# Reviewing a nanobody's interface with a Pseudomonadota adhesin

Target, an adhesin from Pseudomonadota (possibly a single domain of it): MAGDVEKGTTGEAGSVTGGRPTPKQSEIDVGNDLPEGAIPQPSFKDGESVPYGTPGSVRPDYCVGNICSIEVKNYNIETNSSGLIDNVSKQAIQRAENLPDGMVQDIVIDTRGQSVTQVQRDIIKEVIIAKSGGIIKSNNIRFR

Starting binder, a 112-residue nanobody: EVQLVESGGGLVQAGGSLRLSCVASGILSSMKMMAWYRQPPGNERDWVATIRKRREIYADSVKGRFTVSRDNAKNTLYLQMNSLEPEDTATYYCWDLKNEIWGQGTLVTVSS

Folding the sequences together gives this model.
Amino acid sequence: MAGDVEKGTTGEAGSVTGGRPTPKQSEIDVGNDLPEGAIPQPSFKDGESVPYGTPGSVRPDYCVGNICSIEVKNYNIETNSSGLIDNVSKQAIQRAENLPDGMVQDIVIDTRGQSVTQVQRDIIKEVIIAKSGGIIKSNNIRFR
Amino acid sequence: EVQLVESGGGLVQAGGSLRLSCVASGILSSMKMMAWYRQPPGNERDWVATIRKRREIYADSVKGRFTVSRDNAKNTLYLQMNSLEPEDTATYYCWDLKNEIWGQGTLVTVSS
Repeated sequence: MAGDVEKGTTGEAGSVTGGRPTPKQSEIDVGNDLPEGAIPQPSFKDGESVPYGTPGSVRPDYCVGNICSIEVKNYNIETNSSGLIDNVSKQAIQRAENLPDGMVQDIVIDTRGQSVTQVQRDIIKEVIIAKSGGIIKSNNIRFR
Repeated sequence: EVQLVESGGGLVQAGGSLRLSCVASGILSSMKMMAWYRQPPGNERDWVATIRKRREIYADSVKGRFTVSRDNAKNTLYLQMNSLEPEDTATYYCWDLKNEIWGQGTLVTVSS
């Protein structure tokens, strides 16, 4: 819940211009960049696709084919990079228990409306890789 | 509730081998996702290797030289370390990724 409490929402007029997009707008924008056939919010349990709402299932934001799970994060890096790191790492570990074998977890961090340096991005990636026990790879963490 | 105890560390010459063990006690750990980390002297902990279900994952610095494995009947995680280099000198810890529990560590010293 810590990551969700830092969402910047100013209503429709302010959500994309002059500030950070809302978490929902970040998901929409990432979804619009994905290739045809991307599946929003698929559900998985014990390595199998399951119906929405199945107890104990995990639900990534998008999946493209059977080998990729895409998670979109919209955190204020300037004030809560530790919350981002903890959320991404813990959720990746929990998803790894339930996603099909061989599925890649792809993390998109939306930093629009923020001043984030390359040094900050590199540190965030390094710590996420380490805290996830390598479940998330360097080339599967992207900033937009 | 879960306790992890590492053993098998020691002094070894460069090029040598060691096998580390991590025994898990407690009922709640399924040994599903376990990892080895290491802390070089004066540095932060670095991830080494992870084992989950049917997949082993390694940090680039140890790939091809280290092998992680487990024996679920014994609740034991292993790290086979071959072709050891002085840069592998560290205290090695096992880690239950889900429960966030560390062991006390076992020291590995690799002399040149």

Residues are numbered sequentially along each chain, not by an antibody scheme. The target's site spans two helical stretches and the loops after them: Lys90, Ile93, Ala96 and Glu97 lead into a loop carrying Asp101, Gly102 and Met103, while Ala130 leads into Gly133, Gly134 and Ile135.

At the start, the binder's Met33 and Leu97 rest on Ile93, Arg52 meets Ala96, and Ile57 covers Gly134 and Ile135. Its Lys98 and Glu100 form salt bridges with Glu97 and Lys90, respectively. Framework residues Tyr37 and Trp47, with Thr50 of CDR2, hydrogen-bond to the target's backbone at Ala130 and Gly133.

All structures and outcomes here are model predictions, and experiments might show otherwise. Each step changes the binder and is compared with the incumbent, the best design so far.

## Arg52→Gly

With Arg52→Gly in CDR2, the design is a poorer predicted binder. Arginine lies against the target's Ala96 and hydrogen-bonds to its backbone, whereas glycine makes no lasting contact. The binder's Arg54 gains a backbone hydrogen bond to Leu99, but Trp47 leaves Ala130, and Glu44 and Glu100 approach like charges on the target. Position 52 probably needs a side chain that fills this space.

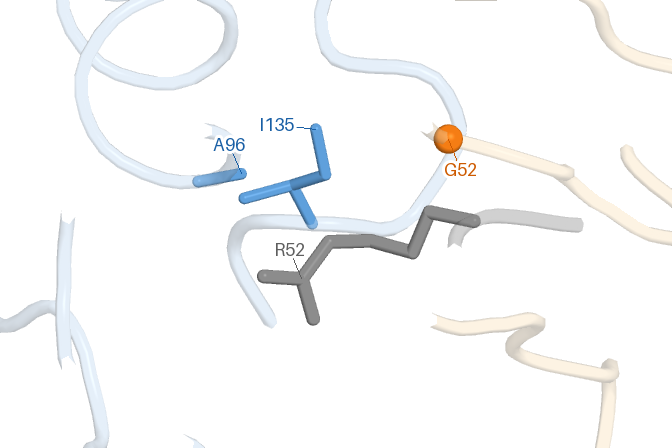
Arg52→Gly near the target's Ala96 and Ile135, with the old side chain gray, the new one orange and target residues blue. Here and below, any dashes link polar atoms that lie close in one sampled model; the text counts only contacts that most of the models share.

## Met33→Tyr + Arg54→Lys + Arg55→Lys + Ile57→His

These four changes score far below the incumbent, and the model finds no reliable binding arrangement. Two replace nonpolar contacts with more polar rings: Met33 on the target's Ile93 and Glu97, and Ile57 on its Gly134 and Ile135. The lysines conserve charge at positions with little or no contact. No single change can be blamed.

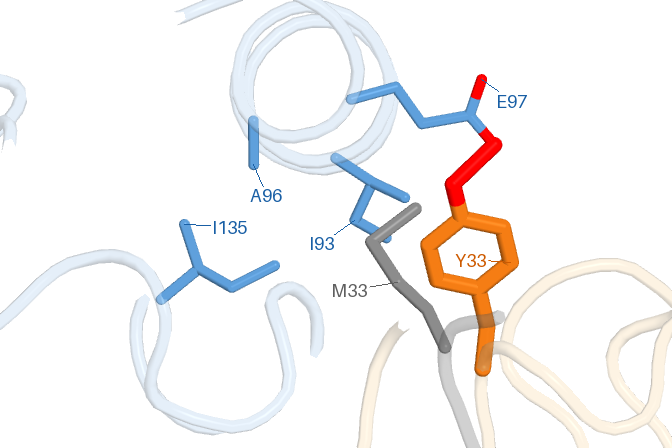
Met33→Tyr beside the target's Ile93, Ala96, Glu97 and Ile135.

## Arg54→Asn + Arg55→Leu + Ile57→His + Leu97→Tyr

Predicted affinity is about the same after these changes, and the incumbent stays. His57 gives up packing on the target's Ile135 but hydrogen-bonds to Lys137 and the Gly134 backbone. Tyr97 sits on Ile93 as leucine does, while Asn54 and Leu55 make no sustained contact. The binder's Trp47 and Arg52 lose their backbone hydrogen bonds, so gains and losses may cancel.

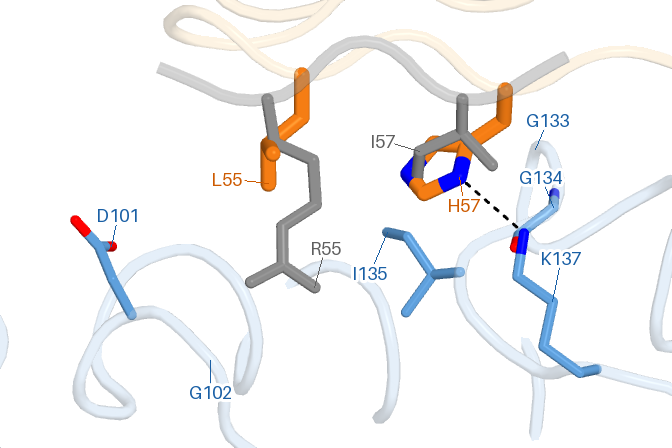
Ile57→His and Arg55→Leu with the target's Asp101, Gly102, Gly133, Gly134, Ile135 and Lys137.

## Leu97→Asn

Leu97→Asn, in CDR3, is expected to give a much weaker binder. Leucine makes a hydrophobic contact with the target's Ile93; with asparagine, the complex cannot be modelled confidently. The two side chains branch alike, so the likely problem is putting a polar amide against a hydrocarbon surface.

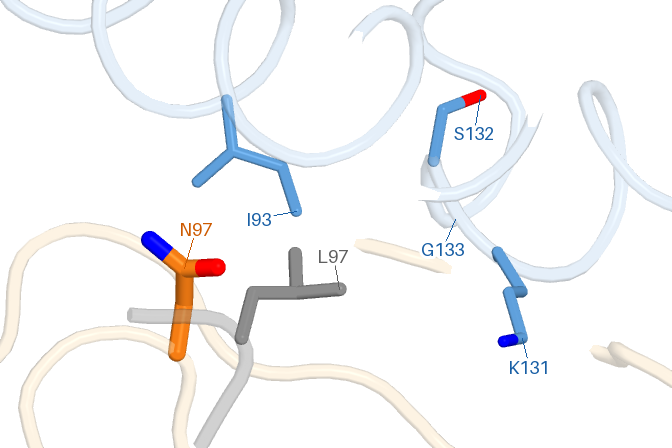
Leu97→Asn, overlaid on the earlier design's pose, near the target's Ile93, Lys131, Ser132 and Gly133.

## Met33→Val

Met33→Val, in CDR1, leaves predicted affinity lower. Methionine reaches across the target's Ile93 and Glu97, but valine only grazes Glu97 and Ile135. Since both are nonpolar, the missing property appears to be length.

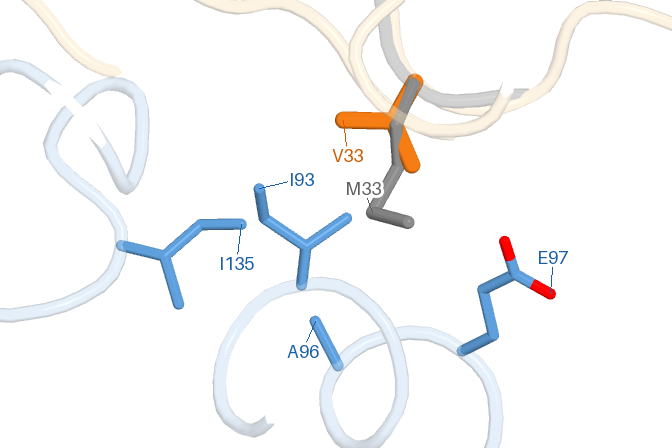
Met33→Val facing the target's Ile93, Ala96, Glu97 and Ile135.

## Leu97→Gly

The Leu97→Gly variant scores far below the incumbent. The side chain that covers the target's Ile93 is gone, and no dependable placement of the binder emerges. Glycine may also loosen CDR3, but together with the asparagine result this suggests that nonpolar bulk here helps anchor the interface.

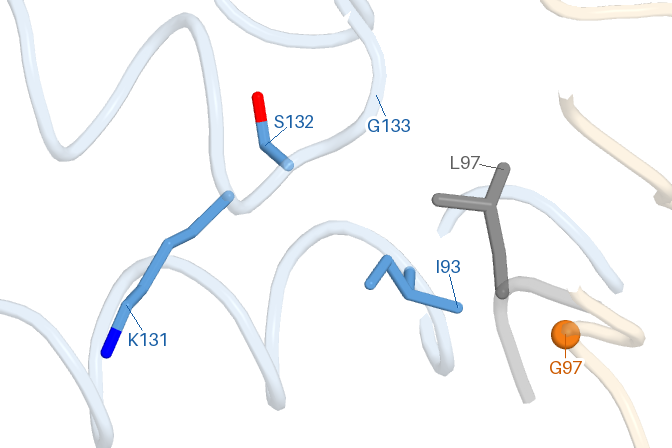
Leu97→Gly near the target's Ile93, Lys131, Ser132 and Gly133.

## Lys32→Trp + Arg54→Ile + Arg55→Tyr + Leu97→Trp

This combination is a much poorer predicted binder, with no trustworthy structure for the complex. It puts large rings where Lys32 brushes the target's Glu97, Arg55 brushes Gly102 and Leu97 lies on Ile93. It also removes three positive charges from a binder facing an acidic patch. Crowding and lost attraction are both plausible, and the step cannot separate them.

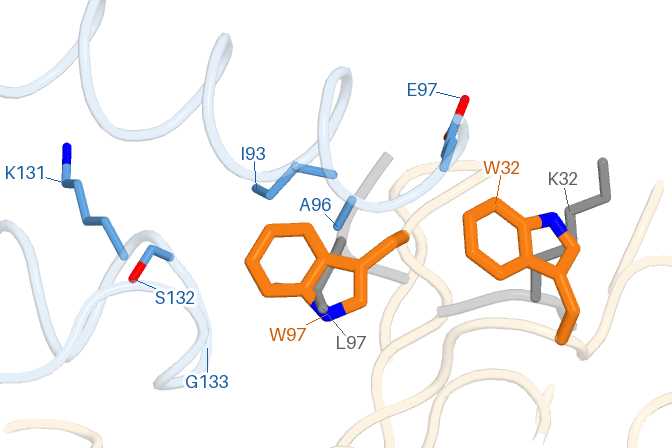
Leu97→Trp and Lys32→Trp with the target's Ile93, Ala96, Glu97, Lys131, Ser132 and Gly133.

## Met33→Trp

Met33→Trp scores level with the incumbent and is not adopted. The indole settles on the target's Ala96 and Ile135 in place of methionine's Ile93 and Glu97. The binder's Arg52 trades Ala96 for a salt bridge with Asp101, and its Ile57 leaves Ile135. A large nonpolar group evidently fits, but seems mostly to take over surface that its neighbors already cover.

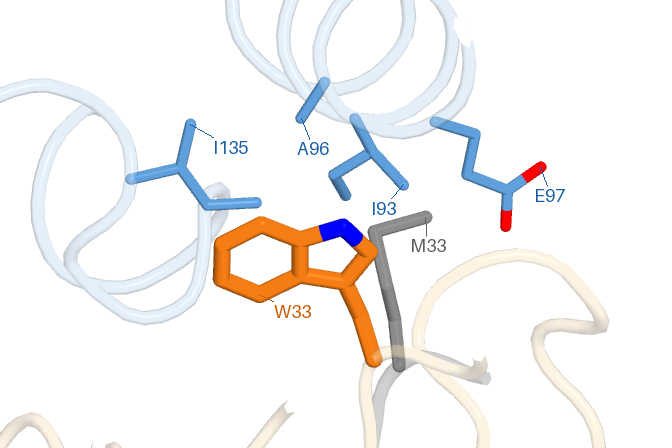
Met33→Trp among the target's Ile93, Ala96, Glu97 and Ile135.

## Met33→Arg

Predicted affinity is far lower with Met33→Arg. Methionine's packing on the target's Ile93 and Glu97 gives way to an uncertain binding mode. Arginine has the length and could in principle pair with Glu97, but burying a charge near Ile93 and Ile135 probably costs more than that would return.

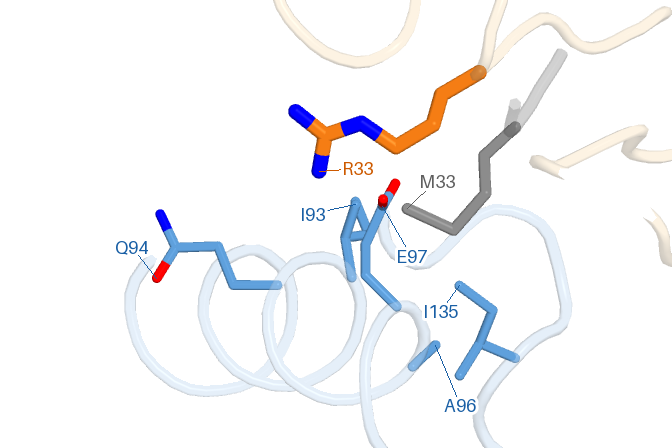
Met33→Arg beside the target's Ile93, Gln94, Ala96, Glu97 and Ile135.

## Lys32→Tyr + Arg52→Phe + Arg54→Lys + Leu97→Glu

Together these changes are expected to make a much weaker binder, and the model cannot place it with confidence. Glu97 in the binder puts a charge where leucine meets the target's Ile93, making it the leading suspect given the earlier changes there. However, Phe52 also removes the side chain that hydrogen-bonds to Ala96, and Tyr32 removes a positive charge near the target's Glu97. None is isolated.

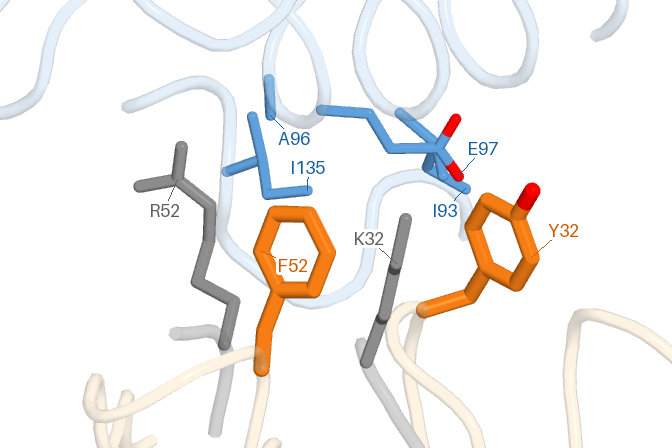
Arg52→Phe and Lys32→Tyr with the target's Ile93, Ala96, Glu97 and Ile135.

## Lys98→Leu

Lys98→Leu, in CDR3, gives a better predicted binder and becomes the incumbent. Lysine both packs against the target's Glu97 and forms a salt bridge with it. Leucine keeps the packing and adds Ile93, while the binder's Lys32 takes over the salt bridge and Met33 shifts from Ile93 to Ala96. The gain probably comes from adding hydrophobic contact while a neighbor satisfies the charge.

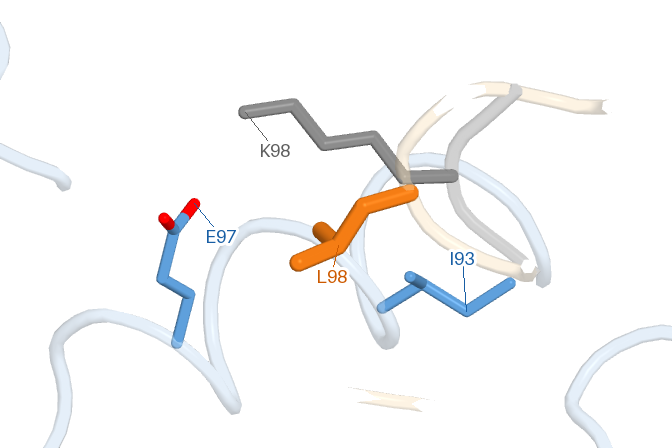
Lys98→Leu against the target's Ile93 and Glu97.

## Arg52→Tyr

Arg52→Tyr scores above the incumbent and is carried forward with Leu98. At this stage arginine hydrogen-bonds to the backbone of the target's Ala96 and leans on Ile135. The tyrosine ring packs on both, while the binder's Lys53 now bonds to the backbone of Ala96 and Glu97, and Met33 returns to Ile93. A flat ring seems to suit this nonpolar gap, with the hydrogen bonding again passing to a neighbor.

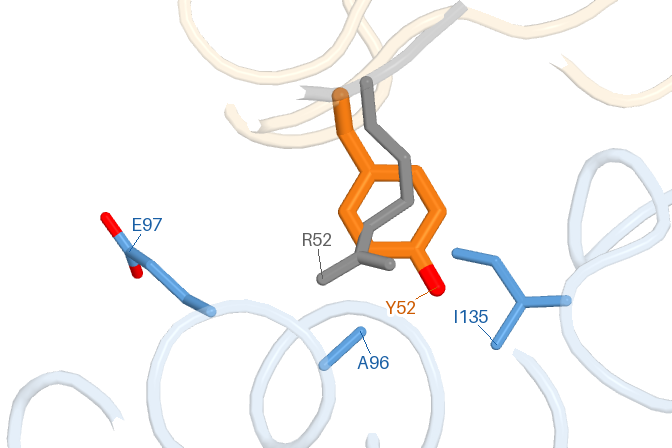
Arg52→Tyr with the target's Ala96, Glu97 and Ile135.

## Leu97→Tyr

Made alone, Leu97→Tyr yields a poorer predicted binder, so leucine stays. Tyrosine keeps the contact with the target's Ile93 and adds a hydrogen bond to the Gly133 backbone. However, the binder's Trp47 loses its own bond to Gly133, and Lys32 and Lys53 lose their salt bridge and backbone bond to the target's Glu97. The larger ring may nudge the interface out of register, a cost that other changes or the different background could have masked in its earlier appearance.

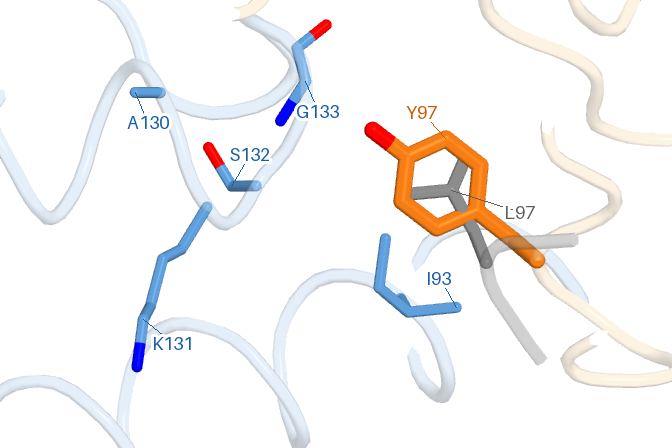
Leu97→Tyr near the target's Ile93, Ala130, Lys131, Ser132 and Gly133.

## Lys32→His

With Lys32→His, in CDR1, the design is expected to be a weaker binder than the incumbent. Lysine's salt bridge with the target's Glu97 dwindles to a glancing contact. Histidine is shorter and mostly uncharged at neutral pH, which probably matters now that position 98 no longer supplies a positive partner.

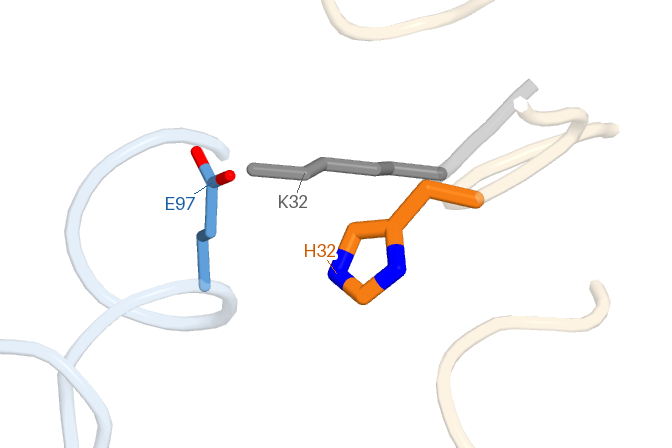
Lys32→His next to the target's Glu97.

## Ser30→Arg + Arg54→Ser + Ile57→Leu + Glu100→Lys

Predicted affinity is higher with these four changes, and all pass into the new incumbent. Ser54 hydrogen-bonds to the target's Asp101, where arginine has no stable contact, and Leu57 covers Gly134 and Ile135 as isoleucine does. Position 30 stays clear of the target, and position 100 only skims Lys90 with either charge. The binder's Lys53 loses a salt bridge with Asp101, and Leu98 leaves Ile93. The new hydrogen bond or the more positive net charge may help, but the contacts do not settle which change is responsible.

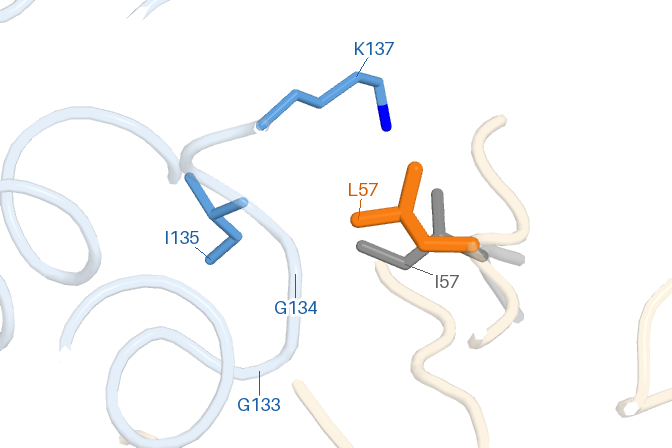
Ile57→Leu over the target's Gly133, Gly134, Ile135 and Lys137.

## Arg55→Trp

Arg55→Trp, in CDR2, scores far below the incumbent and is discarded. Arginine by now hydrogen-bonds to the backbone of the target's Met103, whereas tryptophan merely rests on Gly102. Losing that bond and a positive charge near Asp101 may explain the drop, as may the ring's bulk. Leucine was tolerated here in an earlier combination, when the bond was absent, so the need for arginine may depend on context.

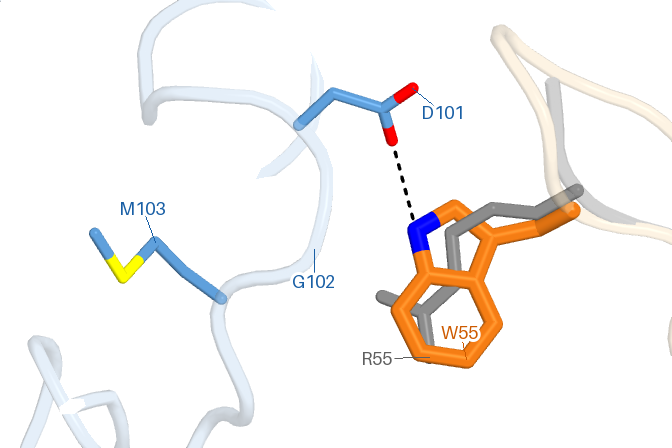
Arg55→Trp beside the target's Asp101, Gly102 and Met103.

## The resulting design

The best design overall carries Ser30→Arg + Arg52→Tyr + Arg54→Ser + Ile57→Leu + Lys98→Leu + Glu100→Lys. It is a far better predicted binder than the start, and its interface is modelled with confidence.

Final sequence: EVQLVESGGGLVQAGGSLRLSCVASGILSRMKMMAWYRQPPGNERDWVATIYKSRELYADSVKGRFTVSRDNAKNTLYLQMNSLEPEDTATYYCWDLLNKIWGQGTLVTVSS

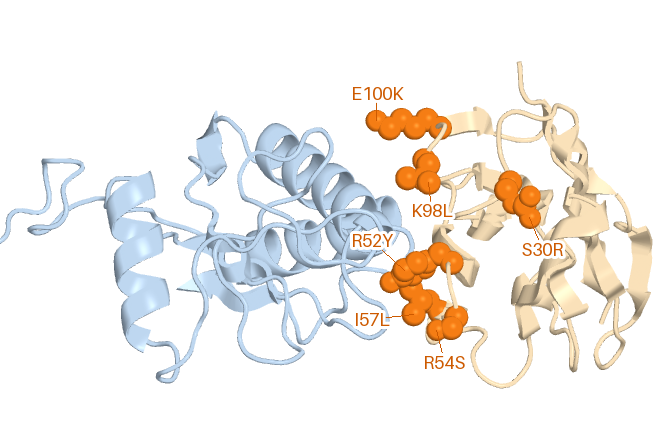
The whole final complex, with the target pale blue, the binder pale orange and side chains that differ from the start as orange spheres.

## What this target wants from a binder

The predictions favor nonpolar cover over the target's Ile93, Ala96 and Ile135. Leucine is the best residue tried at binder position 97, and position 33 prefers a long or large hydrophobe, methionine or tryptophan. Tyrosine at 52 spans Ala96 and Ile135, leucine at 98 packs along the target's Glu97, and leucine or isoleucine at 57 covers Gly134 and Ile135.

Around that core, they favor polar partners for the target's acids and exposed backbone: Lys32 for Glu97 and Arg55 for the Met103 backbone. The final model also uses Lys53 along the backbone of Ala96, Glu97 and Leu99, Ser54 at Asp101, and Tyr37, Trp47 and Thr50 at Ala130 and Gly133, though none of these is tested alone.

The predictions argue against glycine at 52 or 97, a polar amide at 97, a short or charged residue at 33, histidine at 32 and tryptophan at 55. They also caution against a bigger ring at 97, where a new hydrogen bond comes at the expense of its neighbors' contacts.